Swapping residues in a minibinder against a chitin-binding domain protein

The starting design was a 90-residue minibinder that met its target, a chitin-binding type-1 domain-containing protein from Sordariomycetidae, mainly through two helices and the loop between them. Every structure and binding effect described here was predicted by computer, not measured.

Target sequence: MFAYYLSSTILLLLPLGSLSAALPELLSPRAVSPNKTCGPSNSGYTCPADAACCSQYGYCGSTEPFCLTTANCQARYSNSSAACYAPRPGVSISIDGTCGNTGAGKNGYRCPGNATALSCCSAAGYCGTTSDHCDTGKGCQSGFGNCTGTRTSRDLFGVEVELSS

Starting design: DLKIIIVLIMLDILFYLYMMKLDKIKKEYGKELQNIAEEYYNAVQAGEDAGEAFKQMQEKMKKAKKEYEKKKKIALKIYIKLVIEVLKLL

The predicted pose of the binder on its target:
Amino acid sequence: MFAYYLSSTILLLLPLGSLSAALPELLSPRAVSPNKTCGPSNSGYTCPADAACCSQYGYCGSTEPFCLTTANCQARYSNSSAACYAPRPGVSISIDGTCGNTGAGKNGYRCPGNATALSCCSAAGYCGTTSDHCDTGKGCQSGFGNCTGTRTSRDLFGVEVELSS
Amino acid sequence: DLKIIIVLIMLDILFYLYMMKLDKIKKEYGKELQNIAEEYYNAVQAGEDAGEAFKQMQEKMKKAKKEYEKKKKIALKIYIKLVIEVLKLL
């Protein structure tokens, strides 16, 4: 195949400077996927607007498994570089069982609030339902899951009772 | 000689077909992993038992990887067998 010979011939046959600007749109390395595959393993396709995020597995979609930067969304192959987004702390539901901002919780995930098995975020940054996950006195992270054992009341000596004074 | 040329062409075609088969196996594996991840997300969003959904996701991903490796091994065995048969034509 003489691709570079053909390149030379095309340049010689198109002396109009403005026409050489028109050719690059056909040669954009970011062809939009015809079948919702994307990424370097799928011919470098990019995602269409209706499934804007290129997942780590090379498929286009619009839900958090495709779009979270922490799920390794491929911004380079998404509809735009802004299609991938970071988890919203305390809002995005855990996709790996981690949660919160301490211990294993580097991503700010929230545990599912109505789940019977994973509703509490431990101080270690894992979702679960045992007292080690759920007890406020053991460091349950209330911004990232449900916790039991409220503030408090009495065993205190005023350290935690008071929000403010 | 013509016989040697024909055999070399056949070997090139076999290698191309093998590479295409590997690419298909890899793409099918990626699609399966994507489907498994979406099942977990949808189950959690629907309010299902997130602990069970997470465990099922892990088991399905492990099974998918095992099947992927198995398919790669089978494809390689078939390719090697066909190469040997082509070389016997010399």
């Amino acid at each position: 195949m003489f691709a570079y010979y053909l390149s030379s011939t095309i340049l010689l046959l198109l002396p109009l400077g403005s026409l050489s600007a028109a050719l690059p749109e056909l040669l954009s390395p970011r062809a939009v996927s015809p079948n919702k595959t994307c990424g370097p393993s799928n011919s470098g396709y990019t995602c269409p607007a209706d499934a804007a995020c290129c997942s780590q597995y090379g498929y286009c979609g619009s839900t958090e498994p495709f779009c979270l930067t922490t799920a390794n969304c491929q911004a380079r192959y998404s509809n735009s570089s802004a299609a991938c987004y970071a988890p919203r702390p305390g809002v995005s539901i855990s996709i790996d069982g981690t949660c919160g901002n301490t211990g294993a919780g580097k991503n700010g995930y929230r545990c599912p609030g109505n789940a019977t098995a994973l509703s509490c975020c431990s101080a270690a940054g894992y979702c679960g339902t045992t007292s080690d996950h759920c007890d406020t006195g053991k460091g349950c992270q209330s911004g990232f899951g449900n916790c039991t054992g409220t503030r408090t009341s009495r065993d205190l000596f005023g350290v935690e009772v008071e929000l403010s004074s | 000689d013509l016989k040697i040329i024909i055999v070399l062409i056949m070997l090139d075609i076999l290698f191309y077909l093998y590479m295409m088969k590997l690419d298909k196996i890899k793409k099918e594996y990626g699609k399966e992993l994507q489907n498994i991840a979406e099942e977990y997300y949808n189950a959690v969003q629907a309010g299902e038992d997130a602990g069970e959904a997470f465990k099922q996701m892990q088991e399905k991903m492990k099974k998918a990887k095992k099947e992927y490796e198995k398919k790669k091994k089978i494809a390689l065995k078939i390719y090697i067998k066909l190469v040997i048969e082509v070389l016997k034509l010399l």

Along the binder's first helix, K31, L33, Q34 and E38 lay against an aromatic patch formed by the target's Y57, Y59 and F66, with Q34 also hydrogen-bonding to target S55. Binder Y41 rested on the target's T63, E64 and P65, Y40 hydrogen-bonded to the backbone of target S94, and V44 touched target I93. Beyond that helix, loop residue A50 met the target's P112, and F54 in the second helix met its D96 and L118. Each candidate was compared with the working design, the best one up to that point.

Candidate 1. K26Y, placed in the starting design, was predicted to leave binding about where it was. The first-helix lysine had no steady hold on the target, and the tyrosine variant gave no reliable pose to interpret. K26 stayed.

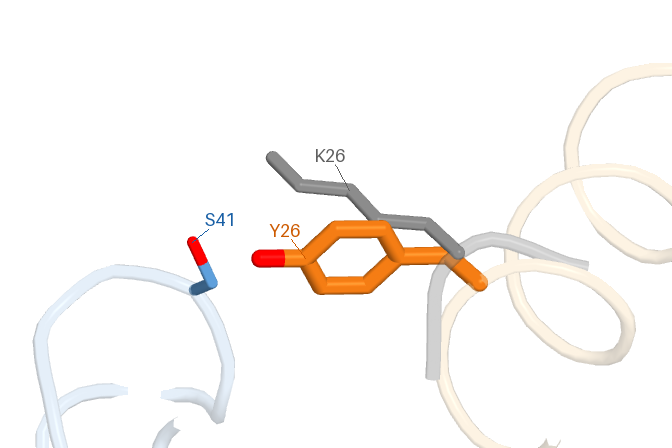
K26Y overlaid on the earlier pose near target S41, with the old side chain gray, the new one orange and target residues blue. Each close-up shows one of several predicted models, with close polar atoms joined by dashes; the discussion ignores those that don't recur across predictions.

Candidate 2. The interaction made by the Y41Q variant was predicted to lose strength. Tyrosine had covered the target's T63, E64 and P65, a broad surface that flexible, polar glutamine may have been unable to match. The variant's pose was too uncertain to confirm this, and Y41 was kept.

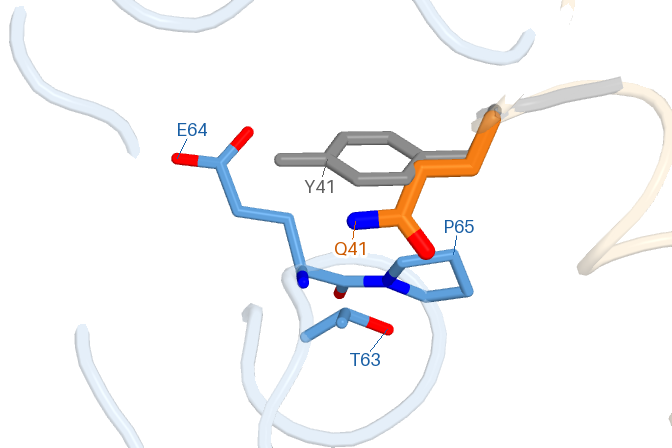
Y41Q overlaid on the earlier pose, with target T63, E64 and P65.

Candidate 3. With L33M, the modelled association improved greatly. Both side chains reached from the first helix to the target's Y57, so no new partner explained the gain. Methionine is unbranched and has a polarizable sulfur, which may have let it fit the aromatic ring better. M33 entered the working design.

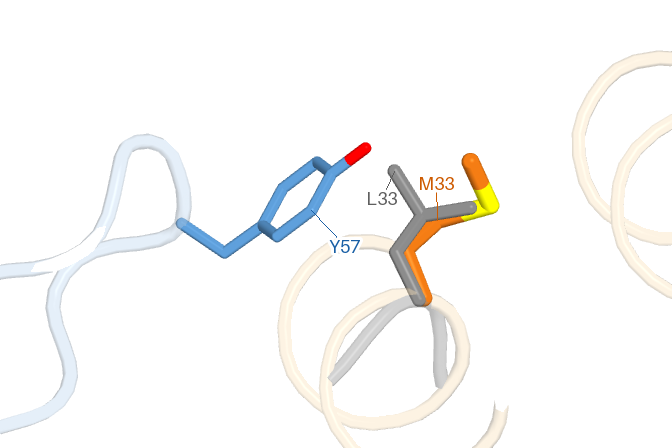
L33M beside target Y57, with the old binder laid onto the new pose.

Candidate 4. F54A shifted predicted binding unfavorably. In the working design, this second-helix phenylalanine lay across the target's I95, D96 and G97, whereas alanine only grazed the last two. The binder moved, and its Y40 and V44 lost contact with target I93. A new hydrogen bond from binder D49 to target T129 apparently did not compensate, and the swap was dropped.

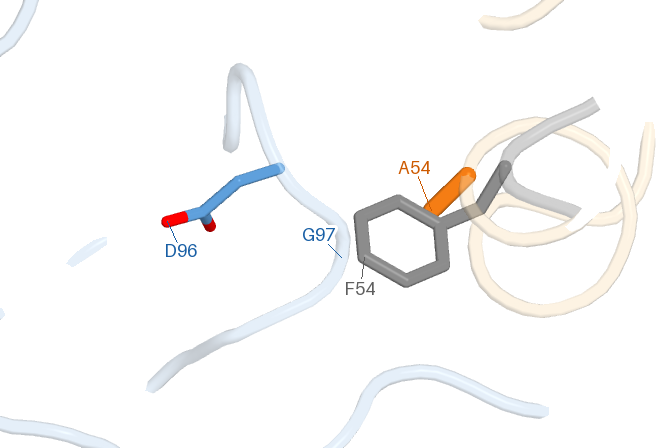
F54A beside target D96 and G97, with the old binder laid onto the new pose.

Candidate 5. The F54M variant's interaction was computed to be weaker than the working design's. Methionine touched the target's S94 and G97 but not I95 or D96. Binder Y40 and V44 again left target I93, and Y41 left target E64. A flexible hydrophobic chain seemed a poor substitute for the flat ring, so F54 remained.

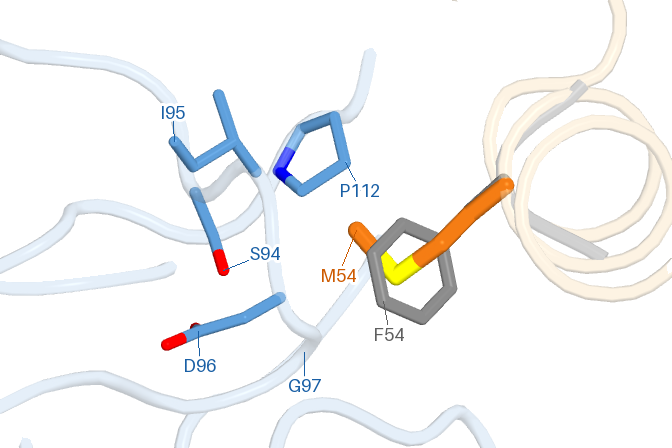
F54M with target S94, I95, D96, G97 and P112.

Candidate 6. With Y40K, the predicted association deteriorated sharply. The first-helix tyrosine had both leaned on target I93 and hydrogen-bonded to the backbone of target S94. Lysine made no lasting contact, the pose shifted, and binder V44 also lost I93. Tyrosine, which probably suited the site by combining a ring with a hydroxyl, was retained.

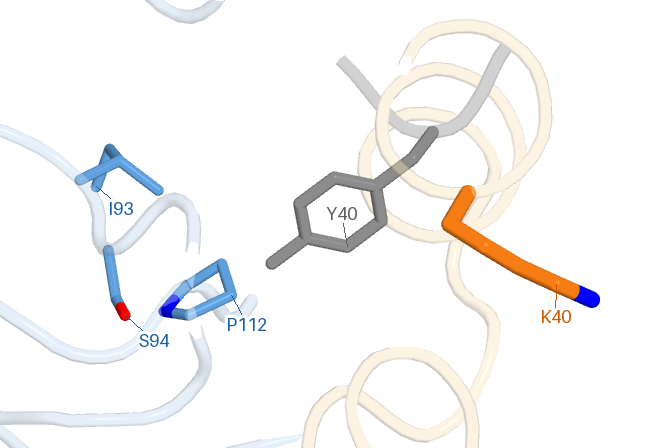
Y40K with target I93, S94 and P112.

Candidate 7. A50L moved predicted binding far in the unfavorable direction. Leucine touched the target's P112 just as alanine had, but binder Q34, some way off, lost target Y57. The bulkier loop residue may have kept the binder from seating fully, so A50 stayed.

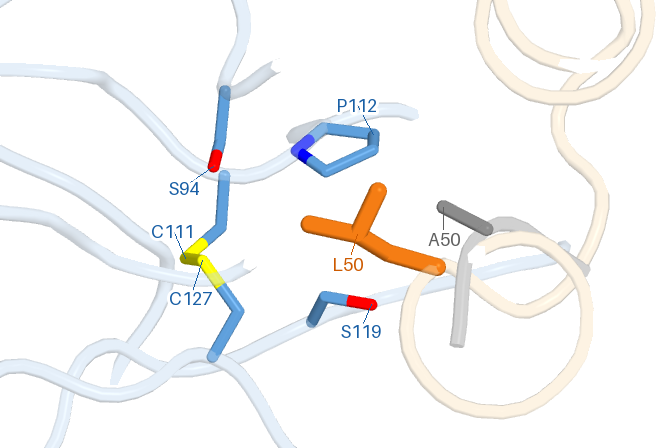
A50L among target S94, C111, P112, S119 and C127, with the old binder laid onto the new pose.

Candidate 8. The interaction made by the V44N variant gained strength in the prediction. Asparagine sat against target I93 as valine had, so the contacts left the gain unexplained. A polar amide might suit a partly exposed spot late in the first helix. N44 joined M33 in the working design.

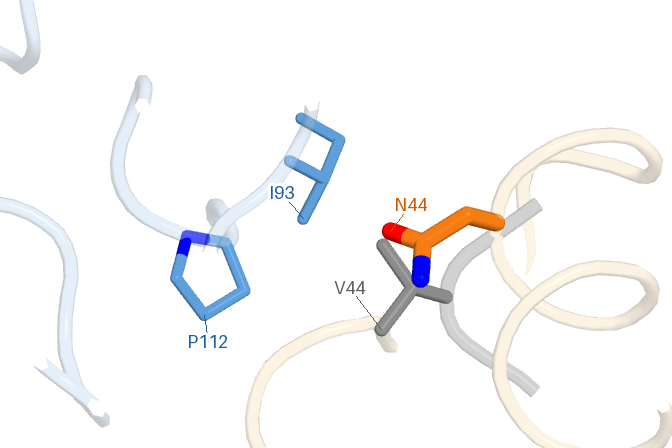
V44N with target I93 and P112.

Candidate 9. With K31V, the computed association worsened. Valine still met the target's Y59, but binder Y40 lost a contact it had by then made with target I95. Lysine's long chain may have lain better along the ring, and valine is also less at home in a helix. K31 was kept.

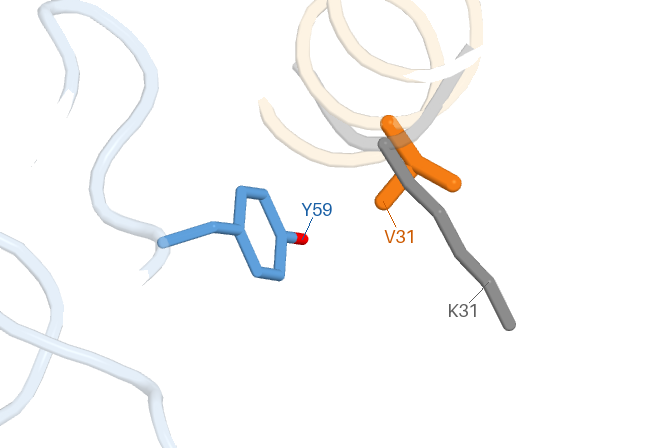
K31V beside target Y59.

Candidate 10. Y41L was predicted to set binding back greatly. Like glutamine before it, leucine gave no dependable pose in place of the tyrosine that covered target T63, E64 and P65. With both a polar and a hydrophobic replacement faring worse, tyrosine's particular shape and chemistry seemed to matter, and it stayed.

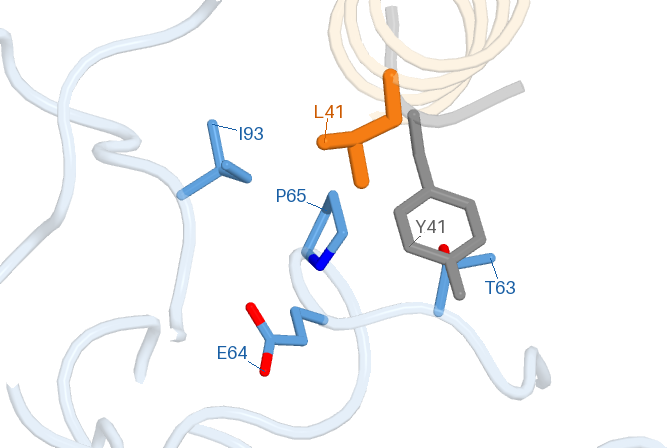
Y41L with target T63, E64, P65 and I93.

Candidate 11. The Q34A variant's modelled interaction lost a great deal of strength. Glutamine had hydrogen-bonded to the target's S55 while nestling among Y57, Y59 and F66; alanine reached only F66. Binder K27 also lost a hydrogen bond to the backbone of target S41, and binder Y40 lost target I95. Glutamine's reach and its amide probably both contributed, and it was retained.

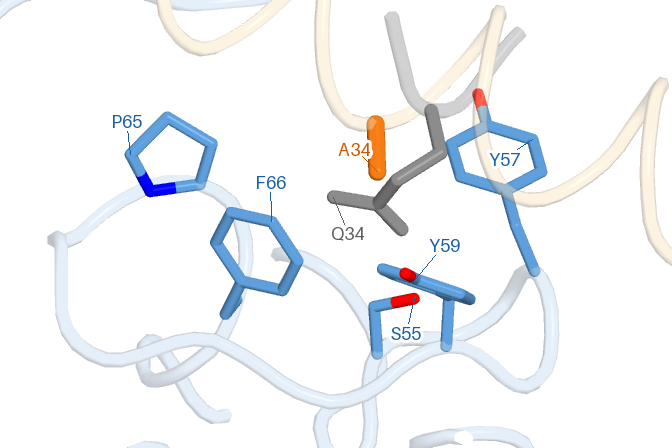
Q34A with target S55, Y57, Y59, P65 and F66.

Candidate 12. With L11M, the predicted association held. This leucine, early in the first helix, had only brushed the target's Y5, and methionine found no regular partner. There seemed little to lose here, and the working design was unchanged.

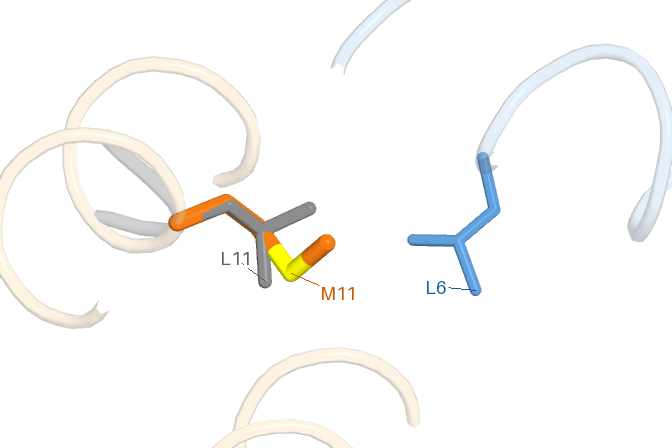
L11M near target L6, with the old binder laid onto the new pose.

Candidate 13. Y16V left expected binding essentially where it was. Neither residue at this first-helix position engaged the target steadily, which probably explains why removing a whole ring mattered so little. The swap was not carried forward.

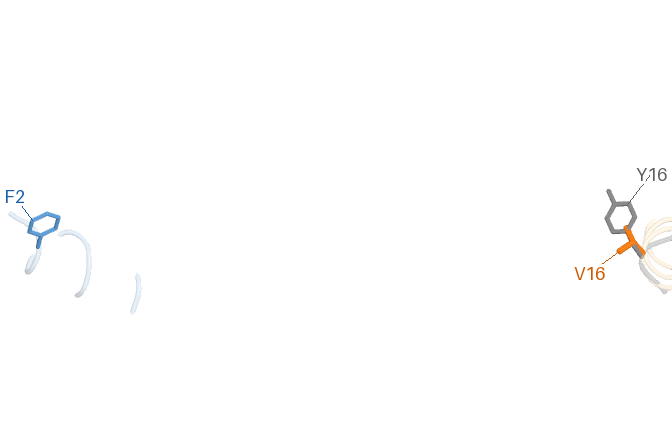
Y16V near target F2.

Candidate 14. The D49N variant's interaction was computed to keep about the same strength. The loop aspartate had lightly touched the target's N114 and T116, while asparagine made no steady contact and the pose shifted. The negative charge appeared dispensable at this stage, but with nothing gained, D49 stayed.

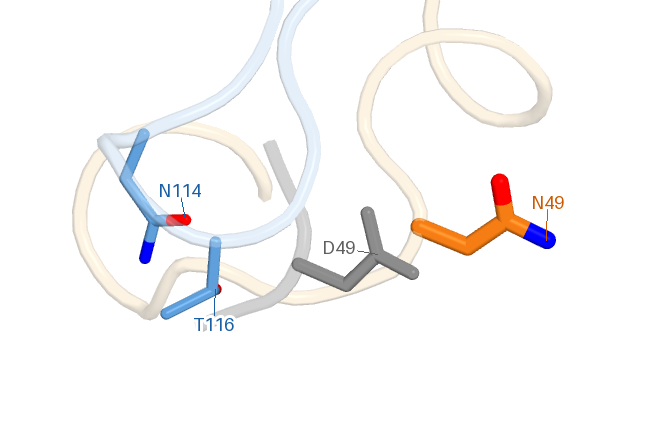
D49N with target N114 and T116.

Candidate 15. With G30N, the modelled association improved. Glycine had only skimmed the target's Y57 and Y59, whereas asparagine settled against Y57. Adding a side chain there, and perhaps steadying the first helix, apparently outweighed binder Y40's loss of target I95. N30 entered the working design.

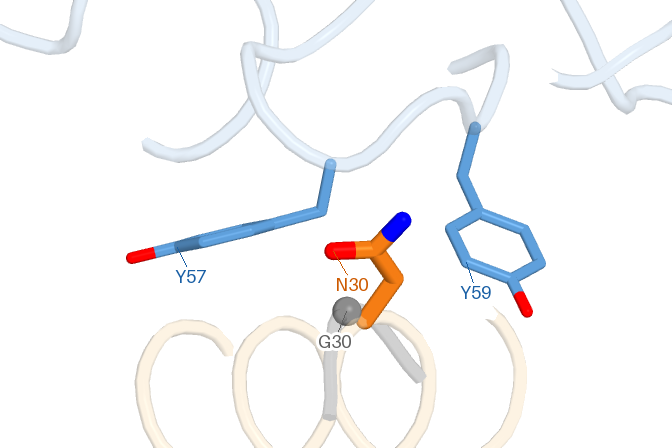
G30N with target Y57 and Y59.

Candidate 16. F54S shifted predicted binding very unfavorably. The ring by now spanned the target's I95, D96, G97, P112 and L118; serine offered only a hydrogen bond to the D96 backbone. As the pose moved, binder Y40 traded target I93, P112 and its S94 hydrogen bond for I95 and a bond to the G97 backbone, while binder N44 bonded to the S94 backbone. The new hydrogen bonds apparently could not replace the ring's packing, and F54 remained.

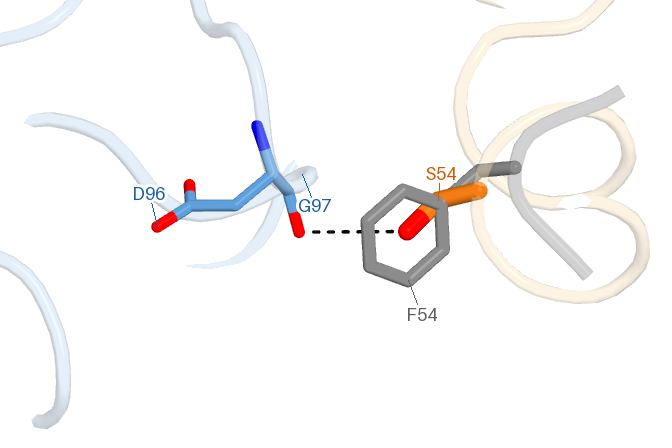
F54S beside target D96 and G97, with the old binder laid onto the new pose.

Candidate 17. The interaction made by the D12P variant roughly kept its predicted strength. Aspartate had rested against the target's L13, and proline had no steady partner. Proline usually disrupts helices, so its tolerance suggested that this early stretch of the first helix contributed little. D12 was left in place.

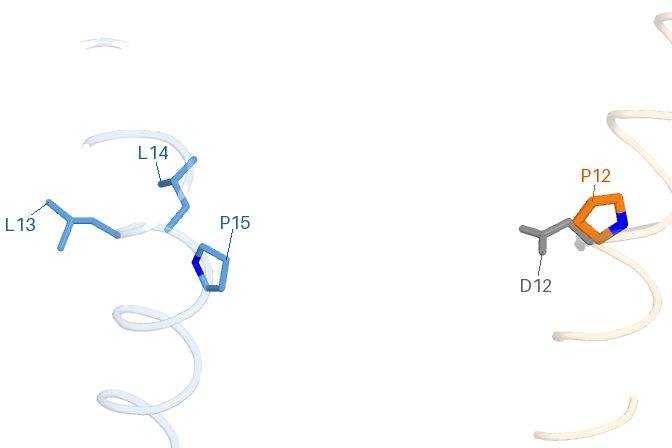
D12P with target L13, L14 and P15.

Candidate 18. With N44Y, the computed association held about level. Tyrosine kept target I93 and added P112, and binder Y40 gained packing against target S94, yet the extra contact brought no clear benefit. Tyrosine's hydroxyl and asparagine's amide might both suit a partly exposed site. N44 stayed.

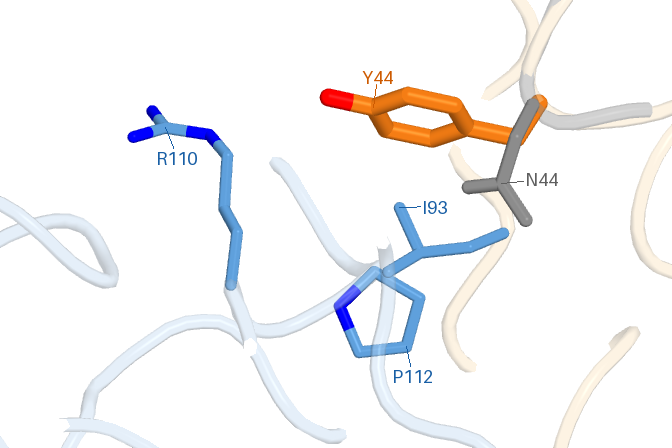
N44Y with target I93, R110 and P112.

The best design overall was candidate 15, carrying G30N/L33M/V44N. It had a confidently modelled interface and was predicted to bind far better than the starting design. Its model also showed hydrogen bonds from binder K26 to target S41 and from binder D49 to target A115 and T116, although the swaps tried at those positions had changed little.

Final design: DLKIIIVLIMLDILFYLYMMKLDKIKKEYNKEMQNIAEEYYNANQAGEDAGEAFKQMQEKMKKAKKEYEKKKKIALKIYIKLVIEVLKLL

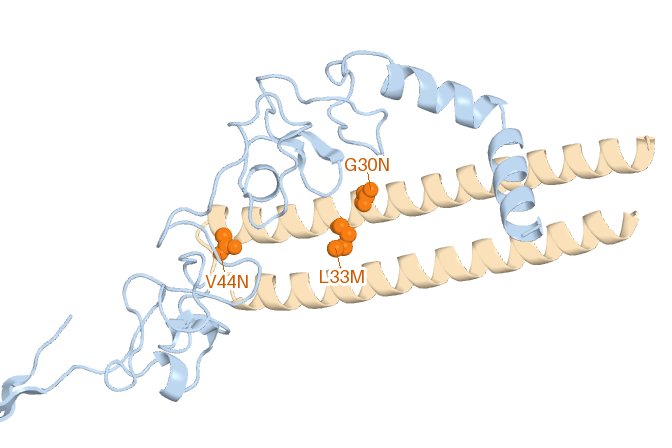
The whole final complex, with the target pale blue, the binder pale orange and the side chains that differ from the start as orange spheres.

The predictions favored a binder that covered neighboring parts of this target with well-fitted side chains. At the target's Y57, Y59 and F66, they favored asparagine at binder position 30, methionine at 33, long-chained lysine at 31, and glutamine at 34, which also reached target S55. They favored tyrosine at 41 over the target's T63 to P65, tyrosine at 40 for target I93 and the S94 backbone, and phenylalanine at 54 across the target's I95 to G97. Near target I93 and P112, position 44 did best with asparagine or tyrosine, and position 50 with small alanine.

The predictions disfavored replacing the rings at 40, 41 or 54, shortening 31 or 34, and adding bulk at 50. The swaps tried at 11, 12, 16, 26 and 49 made little difference, and extra contacts or hydrogen bonds did not by themselves mean stronger predicted binding.